Q: The target is a DUF739 family protein, with this sequence: MGFDYAKLKGRITEIYGSQSEFAKAMELSERSISLKLNGRVPFSQPEISRALALLNLDVTQASDYFFALKVQ

The starting minibinder is: MDKKLLKKLDKMSDKEAEKLVKSFEKVKKQIQKLPEEEKGQQLADLYLFAKYLAEEYGDPLDPNKRKKLEKAHSMFTEEELEEIIKALQ

Predicted starting complex, target first:
């Protein structure tokens, strides 16, 4: 059971319009972003930090976007 | 660490830092409800991010920054740290 990225995906669409545009801003491949958002590969600590800044989110919101648990 | 995020951490009041710690404690408690074989890695992920933030902000020679670093370290019990170490091996 991995972290739930539904809220993060919604924020990406709101700010960047697509995961492709977000991947460019993160300086990561589209494949890398897709794997991370599907829970196959974790976000590194620097990647979380960069994502928060790019998405205009505060560190106090990190738990809501990157450490949310799936309901199962 | 991203320069924009680091500037926000540097300006963070004690009250804001406490809010951050409480948000991580909430996640930690939710992780502890998972089956034993699942919780170690997610607890490690949370710990490593908390440690990353504390190391980028903390300076043990500066009393104000030392206080915030010590608060970050106190987020995890000895038992939880053992679970994290096991998960990282």
């Amino acid at each position: 059971m991995g972290f739930d990225y539904a809220k993060l995906k919604g924020r990406i669409t709101e700010i960047y319009g697509s995961q492709s545009e977000f991947a460019k801003a993160m300086e990561l491949s589209e494949r890398s972003i897709s794997l991370k958002l599907n829970g196959r590969v974790p976000f590194s600590q620097p990647e979380i930090s960069r994502a928060l800044a790019l998405l205009n989110l505060d560190v106090t919101q990190a738990s809501d976007y990157f450490f949310a648990l799936k309901v199962q | 660490m991203d320069k924009k995020l680091l500037k926000k951490l540097d300006k963070m009041s004690d009250k804001e830092a406490e809010k951050l710690v409480k948000s991580f404690e909430k996640v930690k408690k939710q992780i502890q409800k998972l089956p034993e074989e699942e919780k170690g890695q997610q607890l490690a992920d949370l710990y490593l991010f908390a440690k990353y933030l504390a190391e980028e902000y903390g300076d043990p020679l500066d009393p104000n920054k030392r206080k915030k670093l010590e608060k970050a370290h106190s987020m995890f019990t000895e038992e939880e740290l053992e679970e994290i170490i096991k998960a990282l091996q």

A: Every structure and outcome discussed here is a computational prediction, with no binding measurements behind it.

Q: The first variant is Q42L/K71E. Binder Q42, in helix 3, hydrogen-bonds to the backbone of target M1 and lies against G2 and F3, while binder K71, in helix 4, has no steady contact with the target. What happens?

A: The predicted effect is positive, so this becomes the template, the design on which further variants are built and judged. L42 gives up the hydrogen bond but still meets target F3, as binder I31 now does. Binder D2 and K4 lose hydrogen bonds to target S49 and N56. Leucine plausibly suits the aromatic ring of F3, though neither substitution can be credited alone.

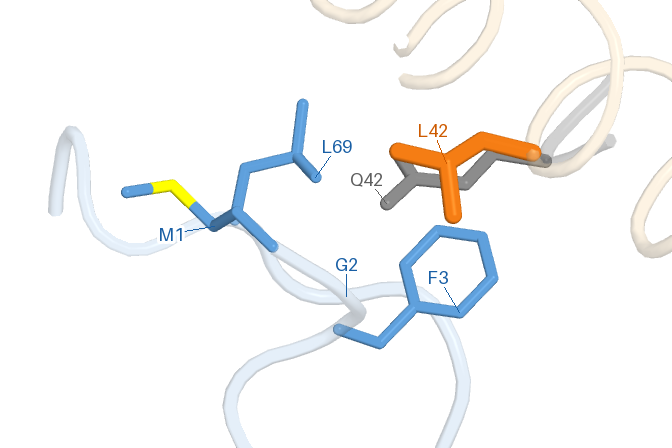
Q42L beside target M1, G2, F3 and L69, with the old side chain gray, the new one orange and target residues blue. In every panel, a dashed line is a polar contact in that particular model; the discussion ignores those that don't recur across predictions.

Q: What about K68F, at another helix 4 lysine with no lasting target contact?

A: It ranks higher and becomes the template. F68 also stays off the target, but the hydrogen bonds from binder D2 and K4 return, and binder L5 reaches target L52. Any benefit is presumably indirect, perhaps through the binder's own packing.

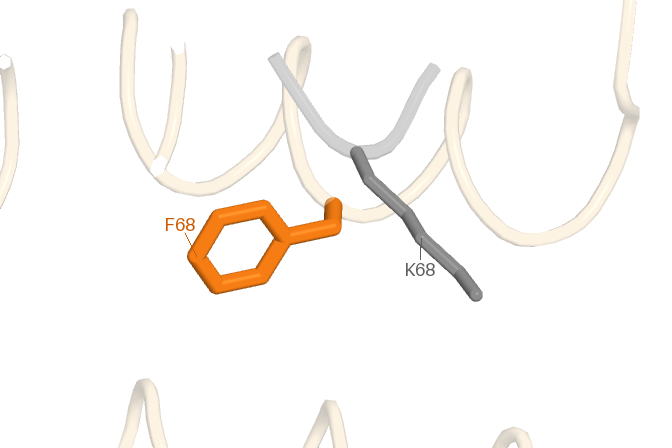
K68F, with no target residue near enough to draw.

Q: Binder L5, in helix 1, sits against target S49, L52, D58 and V59. How does L5E fare?

A: It underperforms in silico. E5 holds no steady contact, and binder D2 and K4 come away from target A53. A carboxylate is probably costly to bury among hydrophobic side chains, especially beside the target's acidic D58.

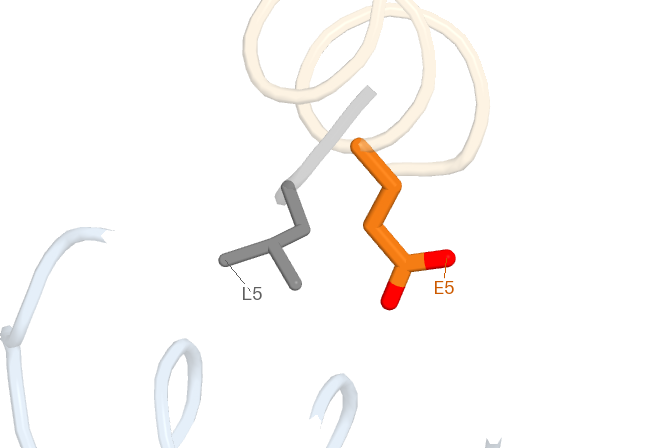
L5E, with the old binder laid onto the new pose and no target residue near enough to draw.

Q: D2Y changes a binder loop residue that touches target A53 and hydrogen-bonds through its backbone to S49. What is the effect?

A: The variant is predicted to bind more weakly. Y2 finds no stable partner, and binder K4 loses target A53 and N56. The bulky ring may keep this end of the binder from settling.

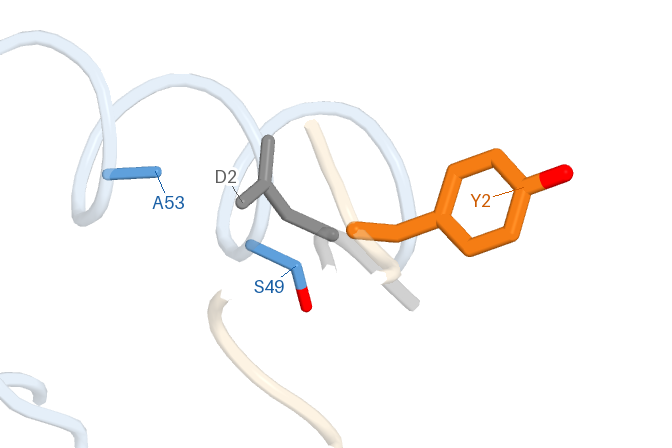
D2Y with target S49 and A53.

Q: And D2Q/L5M, replacing both that aspartate by target S49 and A53 and the leucine by target L52 and V59?

A: This pair ranks lower than the template. Q2 only grazes target P46, and M5 keeps target S49 and V59 but not L52 or D58. The longer side chains may fit less snugly, although their separate effects are unknown.

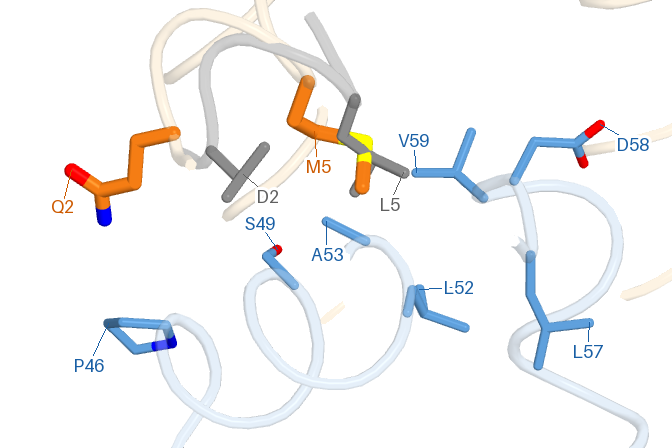
D2Q/L5M among target P46, S49, L52, A53 and V59.

Q: Binder Y52, in helix 3, rests on target Q45, P46 and S49. What does Y52I do?

A: The predicted effect is strongly negative. No reliable placement of the binder emerges, so there are no new contacts to interpret. Tyrosine's broad ring may cover this stretch of target helix in a way isoleucine cannot.

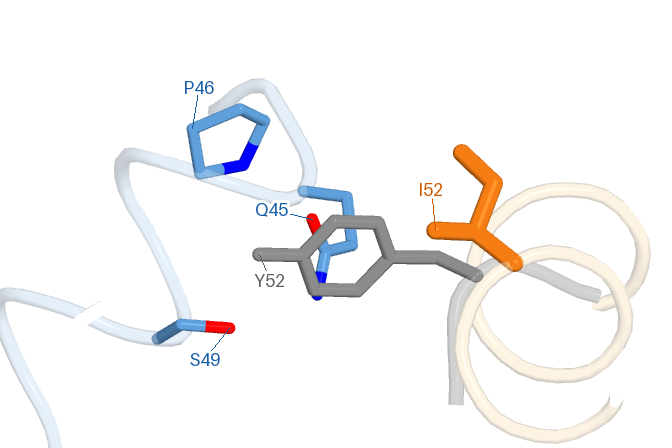
Y52I with target Q45, P46 and S49.

Q: How about L5V, at the leucine lying among target S49, L52, D58 and V59?

A: It ranks about level, and the template keeps leucine. V5 touches target S49 and A53, and binder D2 also leans on S49. A smaller branched hydrophobic residue appears adequate, even with somewhat different partners.

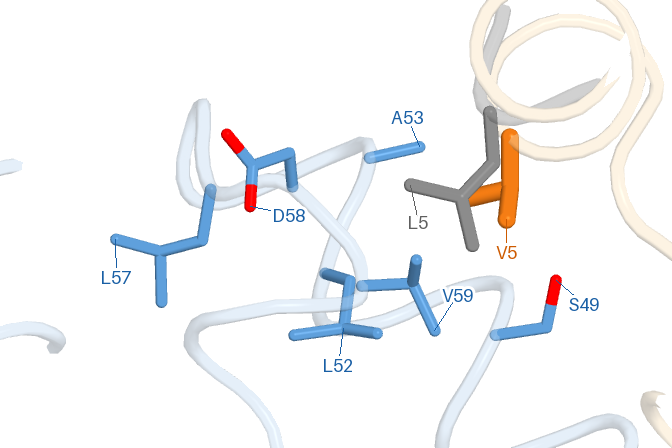
L5V among target S49, L52, A53, D58 and V59.

Q: In M12R/E38M, binder M12 is a loop residue that just brushes target V59, and binder E38, in helix 3, contacts target M1. How does the pair compare?

A: It underperforms the template in silico. R12 has no steady partner, while M38 stays on target M1. Binder D2 and K4 lose their hydrogen bonds, and binder L5 loses target L52. A charge at position 12 might unsettle the neighboring helix 1, but either substitution could be responsible.

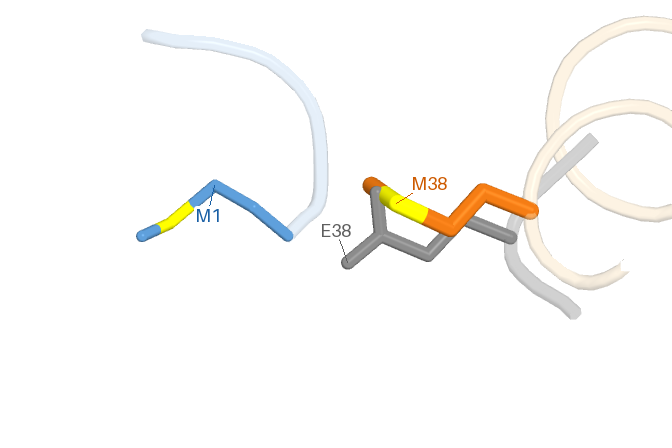
E38M beside target M1.

Q: What of D2N/Y52Q? Binder D2 meets target S49 and A53, and binder Y52 covers target Q45, P46 and S49.

A: That variant ranks far lower. N2 merely skims target S49 and R50, Q52 retains only target Q45, and binder K4 loses its hold. A new hydrogen bond from binder S23 to target S63 apparently cannot compensate. Losing the ring is a likely contributor, given Y52I, though D2N may share the cost.

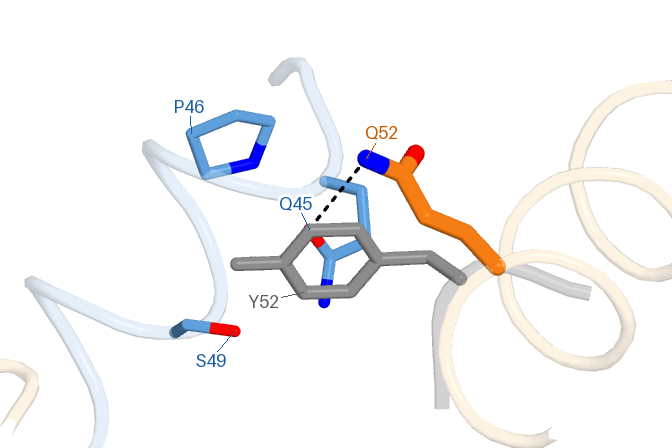
Y52Q with target Q45, P46 and S49.

Q: Binder Q30, in helix 2, makes glancing contact with target L69. Does Q30R change anything?

A: The predicted effect is essentially neutral, and the substitution is not kept. R30 lies more fully against target L69, while binder K4 loses its hydrogen bond to target N56. Extra contact here seems to offer little net gain.

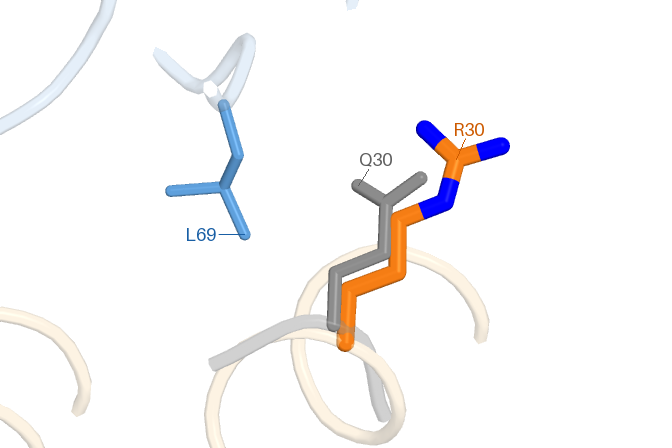
Q30R beside target L69.

Q: Binder L42 lies against target G2 and F3 in the template. What happens with L42S?

A: Weaker binding is predicted. S42 hardly reaches target F3, and binder L5 loses target D58. Serine is probably too small and polar to cover the phenyl ring as leucine does.

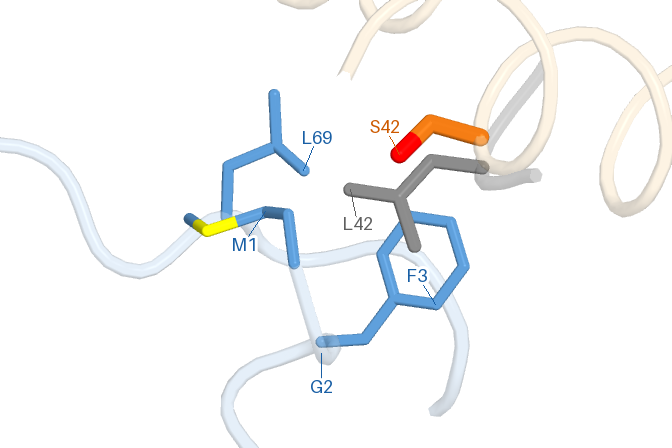
L42S with target M1, G2, F3 and L69.

Q: P60E replaces a proline in binder helix 3 that has no steady target contact. How does it do?

A: It outperforms the template in silico and takes its place. E60 does not engage the target either, but hydrogen bonds appear from binder K8 to target N56 and from binder Y57 to target S49, and binder V27 meets target S63. Binder D2 loses its backbone hydrogen bond, and binder F49 leaves target A62. Removing proline may let the backbone adjust, repositioning nearby Y57.

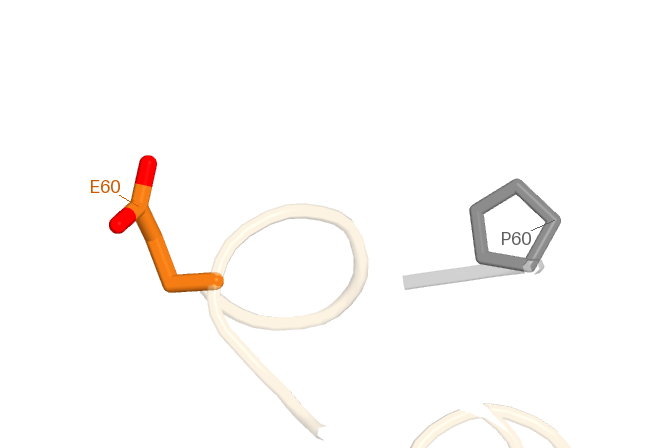
P60E, with the old binder overlaid on the new pose and no target residue close enough to show.

Q: Binder L20, in helix 2, contacts target V59 and T60. What does L20N give?

A: The predicted effect is negative. N20 touches the same residues, so lost contacts do not explain it. A polar amide is probably a poorer partner than leucine for the hydrophobic target V59.

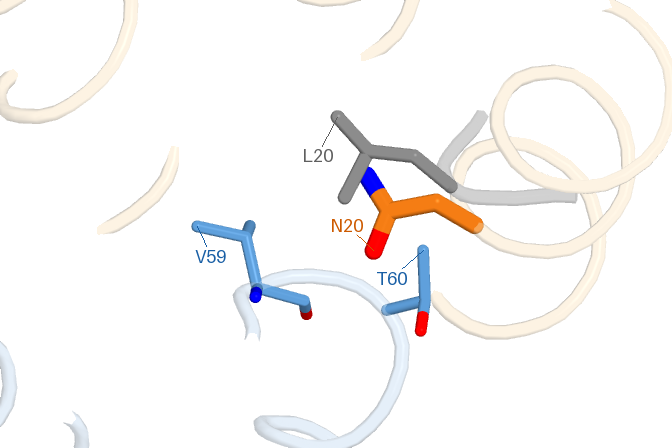
L20N with target V59 and T60.

Q: And L5Y, where the leucine still meets target S49, L52, D58 and V59?

A: It is predicted to bind much more weakly. Y5 sits instead on target R50, A53 and L54. Binder K8 loses target N56 and D58, and binder Y52 loses target S49. Since valine is tolerated, the likely trouble is a ring too large for the site.

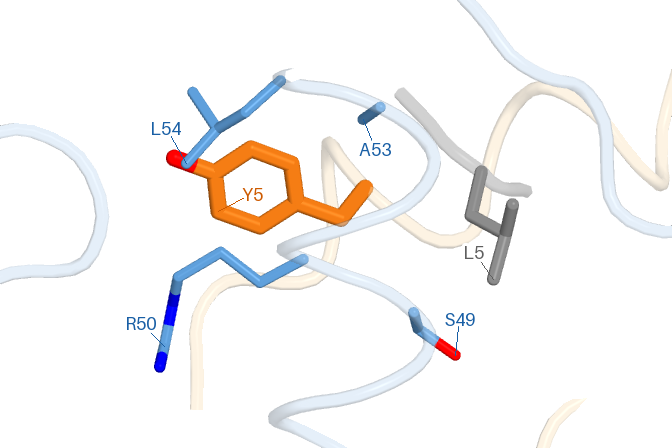
L5Y with target S49, R50, A53 and L54, the old binder laid onto the new pose.

Q: L20K/L42I alters the binder leucine on target V59 and T60, along with the one on target F3. What is the result?

A: The pair ranks far below the template, and the predicted arrangement is too uncertain to read contacts from. A charge against target V59 is a plausible cause, in line with L20N, but isoleucine's different branching could also matter.

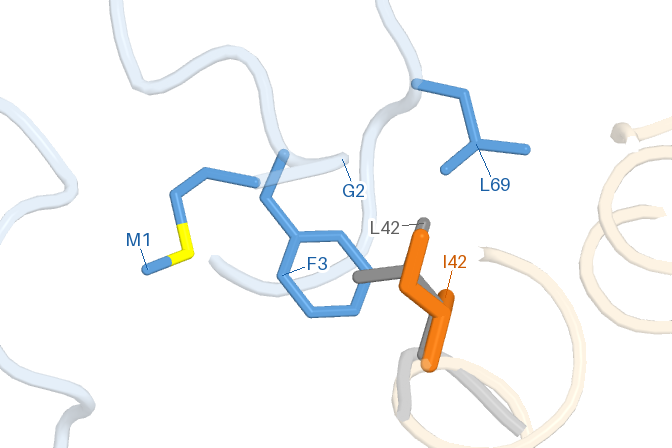
L42I with target M1, G2, F3 and L69.

Q: What about E38V, at the binder glutamate touching target M1?

A: There is no appreciable change in rank, and the template stays. V38 makes only faint contact with target M1, which suggests that this interaction contributes little.

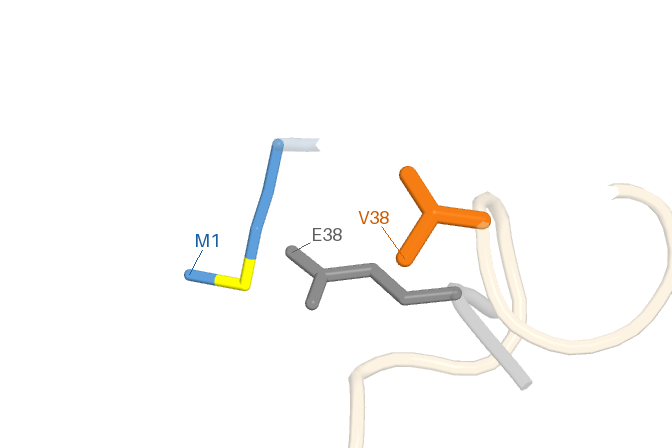
E38V beside target M1.

Q: Binder D2 now rests on target R50 and A53. How does D2Y fare on this template?

A: It underperforms by a wide margin in silico. Y2 contacts target S49, while binder Y52 and Y57 both lose that residue and binder V27 loses target S63. The new ring may displace the other tyrosines, and any attraction between aspartate and target R50 is gone.

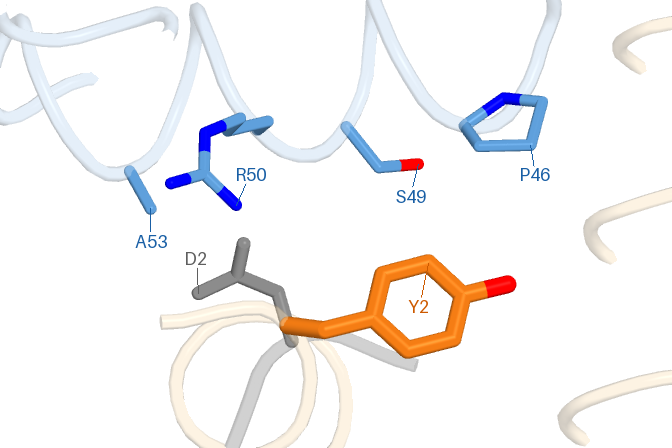
D2Y among target P46, S49, R50 and A53.

Q: Binder K8, in helix 1, hydrogen-bonds to target N56 and lies along L57 and D58. What does K8Y do?

A: It ranks lower. Y8 contacts target D58 and V59 without the hydrogen bond, and binder L5 loses target L52 and D58. A flexible, positive side chain probably suits this polar, acidic loop better than a ring.

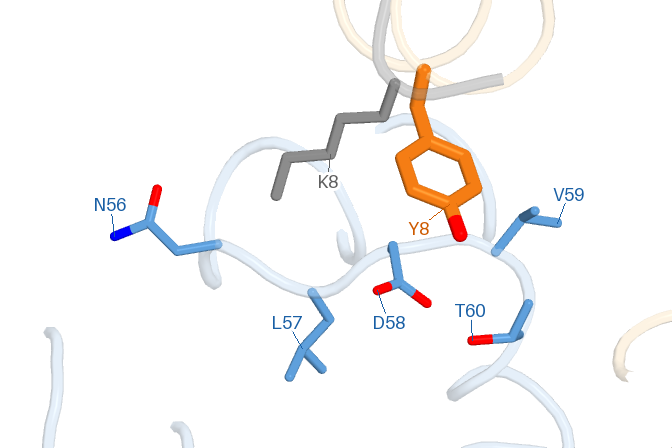
K8Y with target N56, L57, D58, V59 and T60.

Q: Binder L46, in helix 3, sits against target F67. What is the effect of L46S?

A: Much weaker binding is predicted. S46 still touches target F67, so the contact pattern alone does not account for the drop. Serine likely buries less of the ring, and may also weaken the binder's own helix packing.

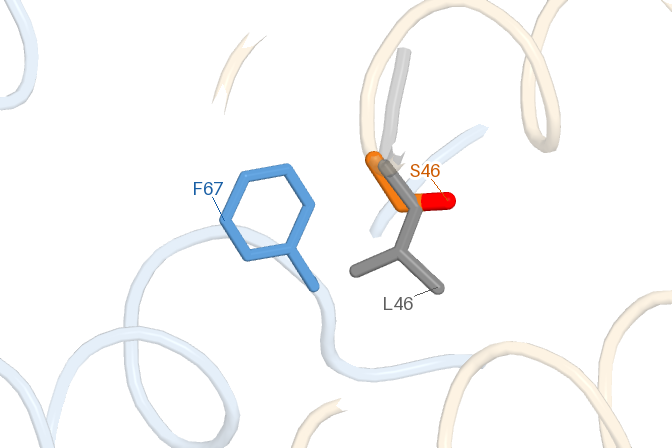
L46S beside target F67.

Q: Which design comes out best overall?

A: The template carrying Q42L/P60E/K68F/K71E, which ranks far higher than the start and has a confidently predicted interface. Its sequence is: MDKKLLKKLDKMSDKEAEKLVKSFEKVKKQIQKLPEEEKGQLLADLYLFAKYLAEEYGDELDPNKRKFLEEAHSMFTEEELEEIIKALQ

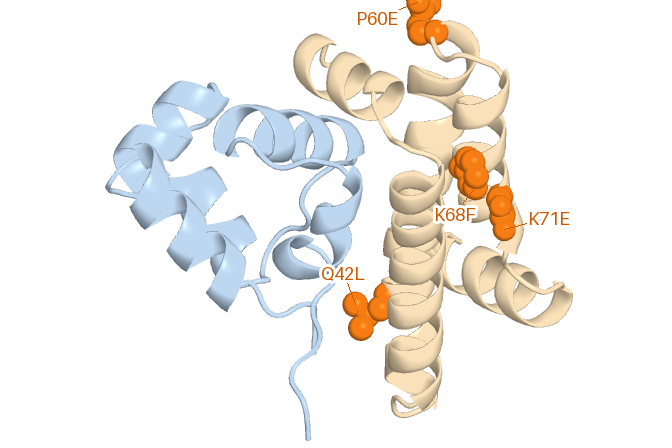
The whole final complex, with the target pale blue, the binder pale orange and side chains that differ from the start as orange spheres.

Q: What does this target want from a binder?

A: The predictions favor hydrophobic cover for target F3, F67 and V59, supplied by binder L42, L46 and L20 respectively. Binder position 5 does best with leucine or valine, and position 52 with tyrosine, whose ring spans target Q45, P46 and S49. Binder F49 also lies on target Q45, I48 and F67, though no variant tests it.

Around that core, they favor aspartate at binder position 2, near target R50, and lysine at position 8, by target N56 and D58. Binder positions 30 and 38 look more permissive. Residues off the interface matter as well, since K68F and P60E each raise the rank without steady target contact.

The things to avoid, on these predictions, are polar or charged replacements for the interface leucines, loss of the ring at binder position 52, and bulky tyrosines at binder positions 2, 5 and 8.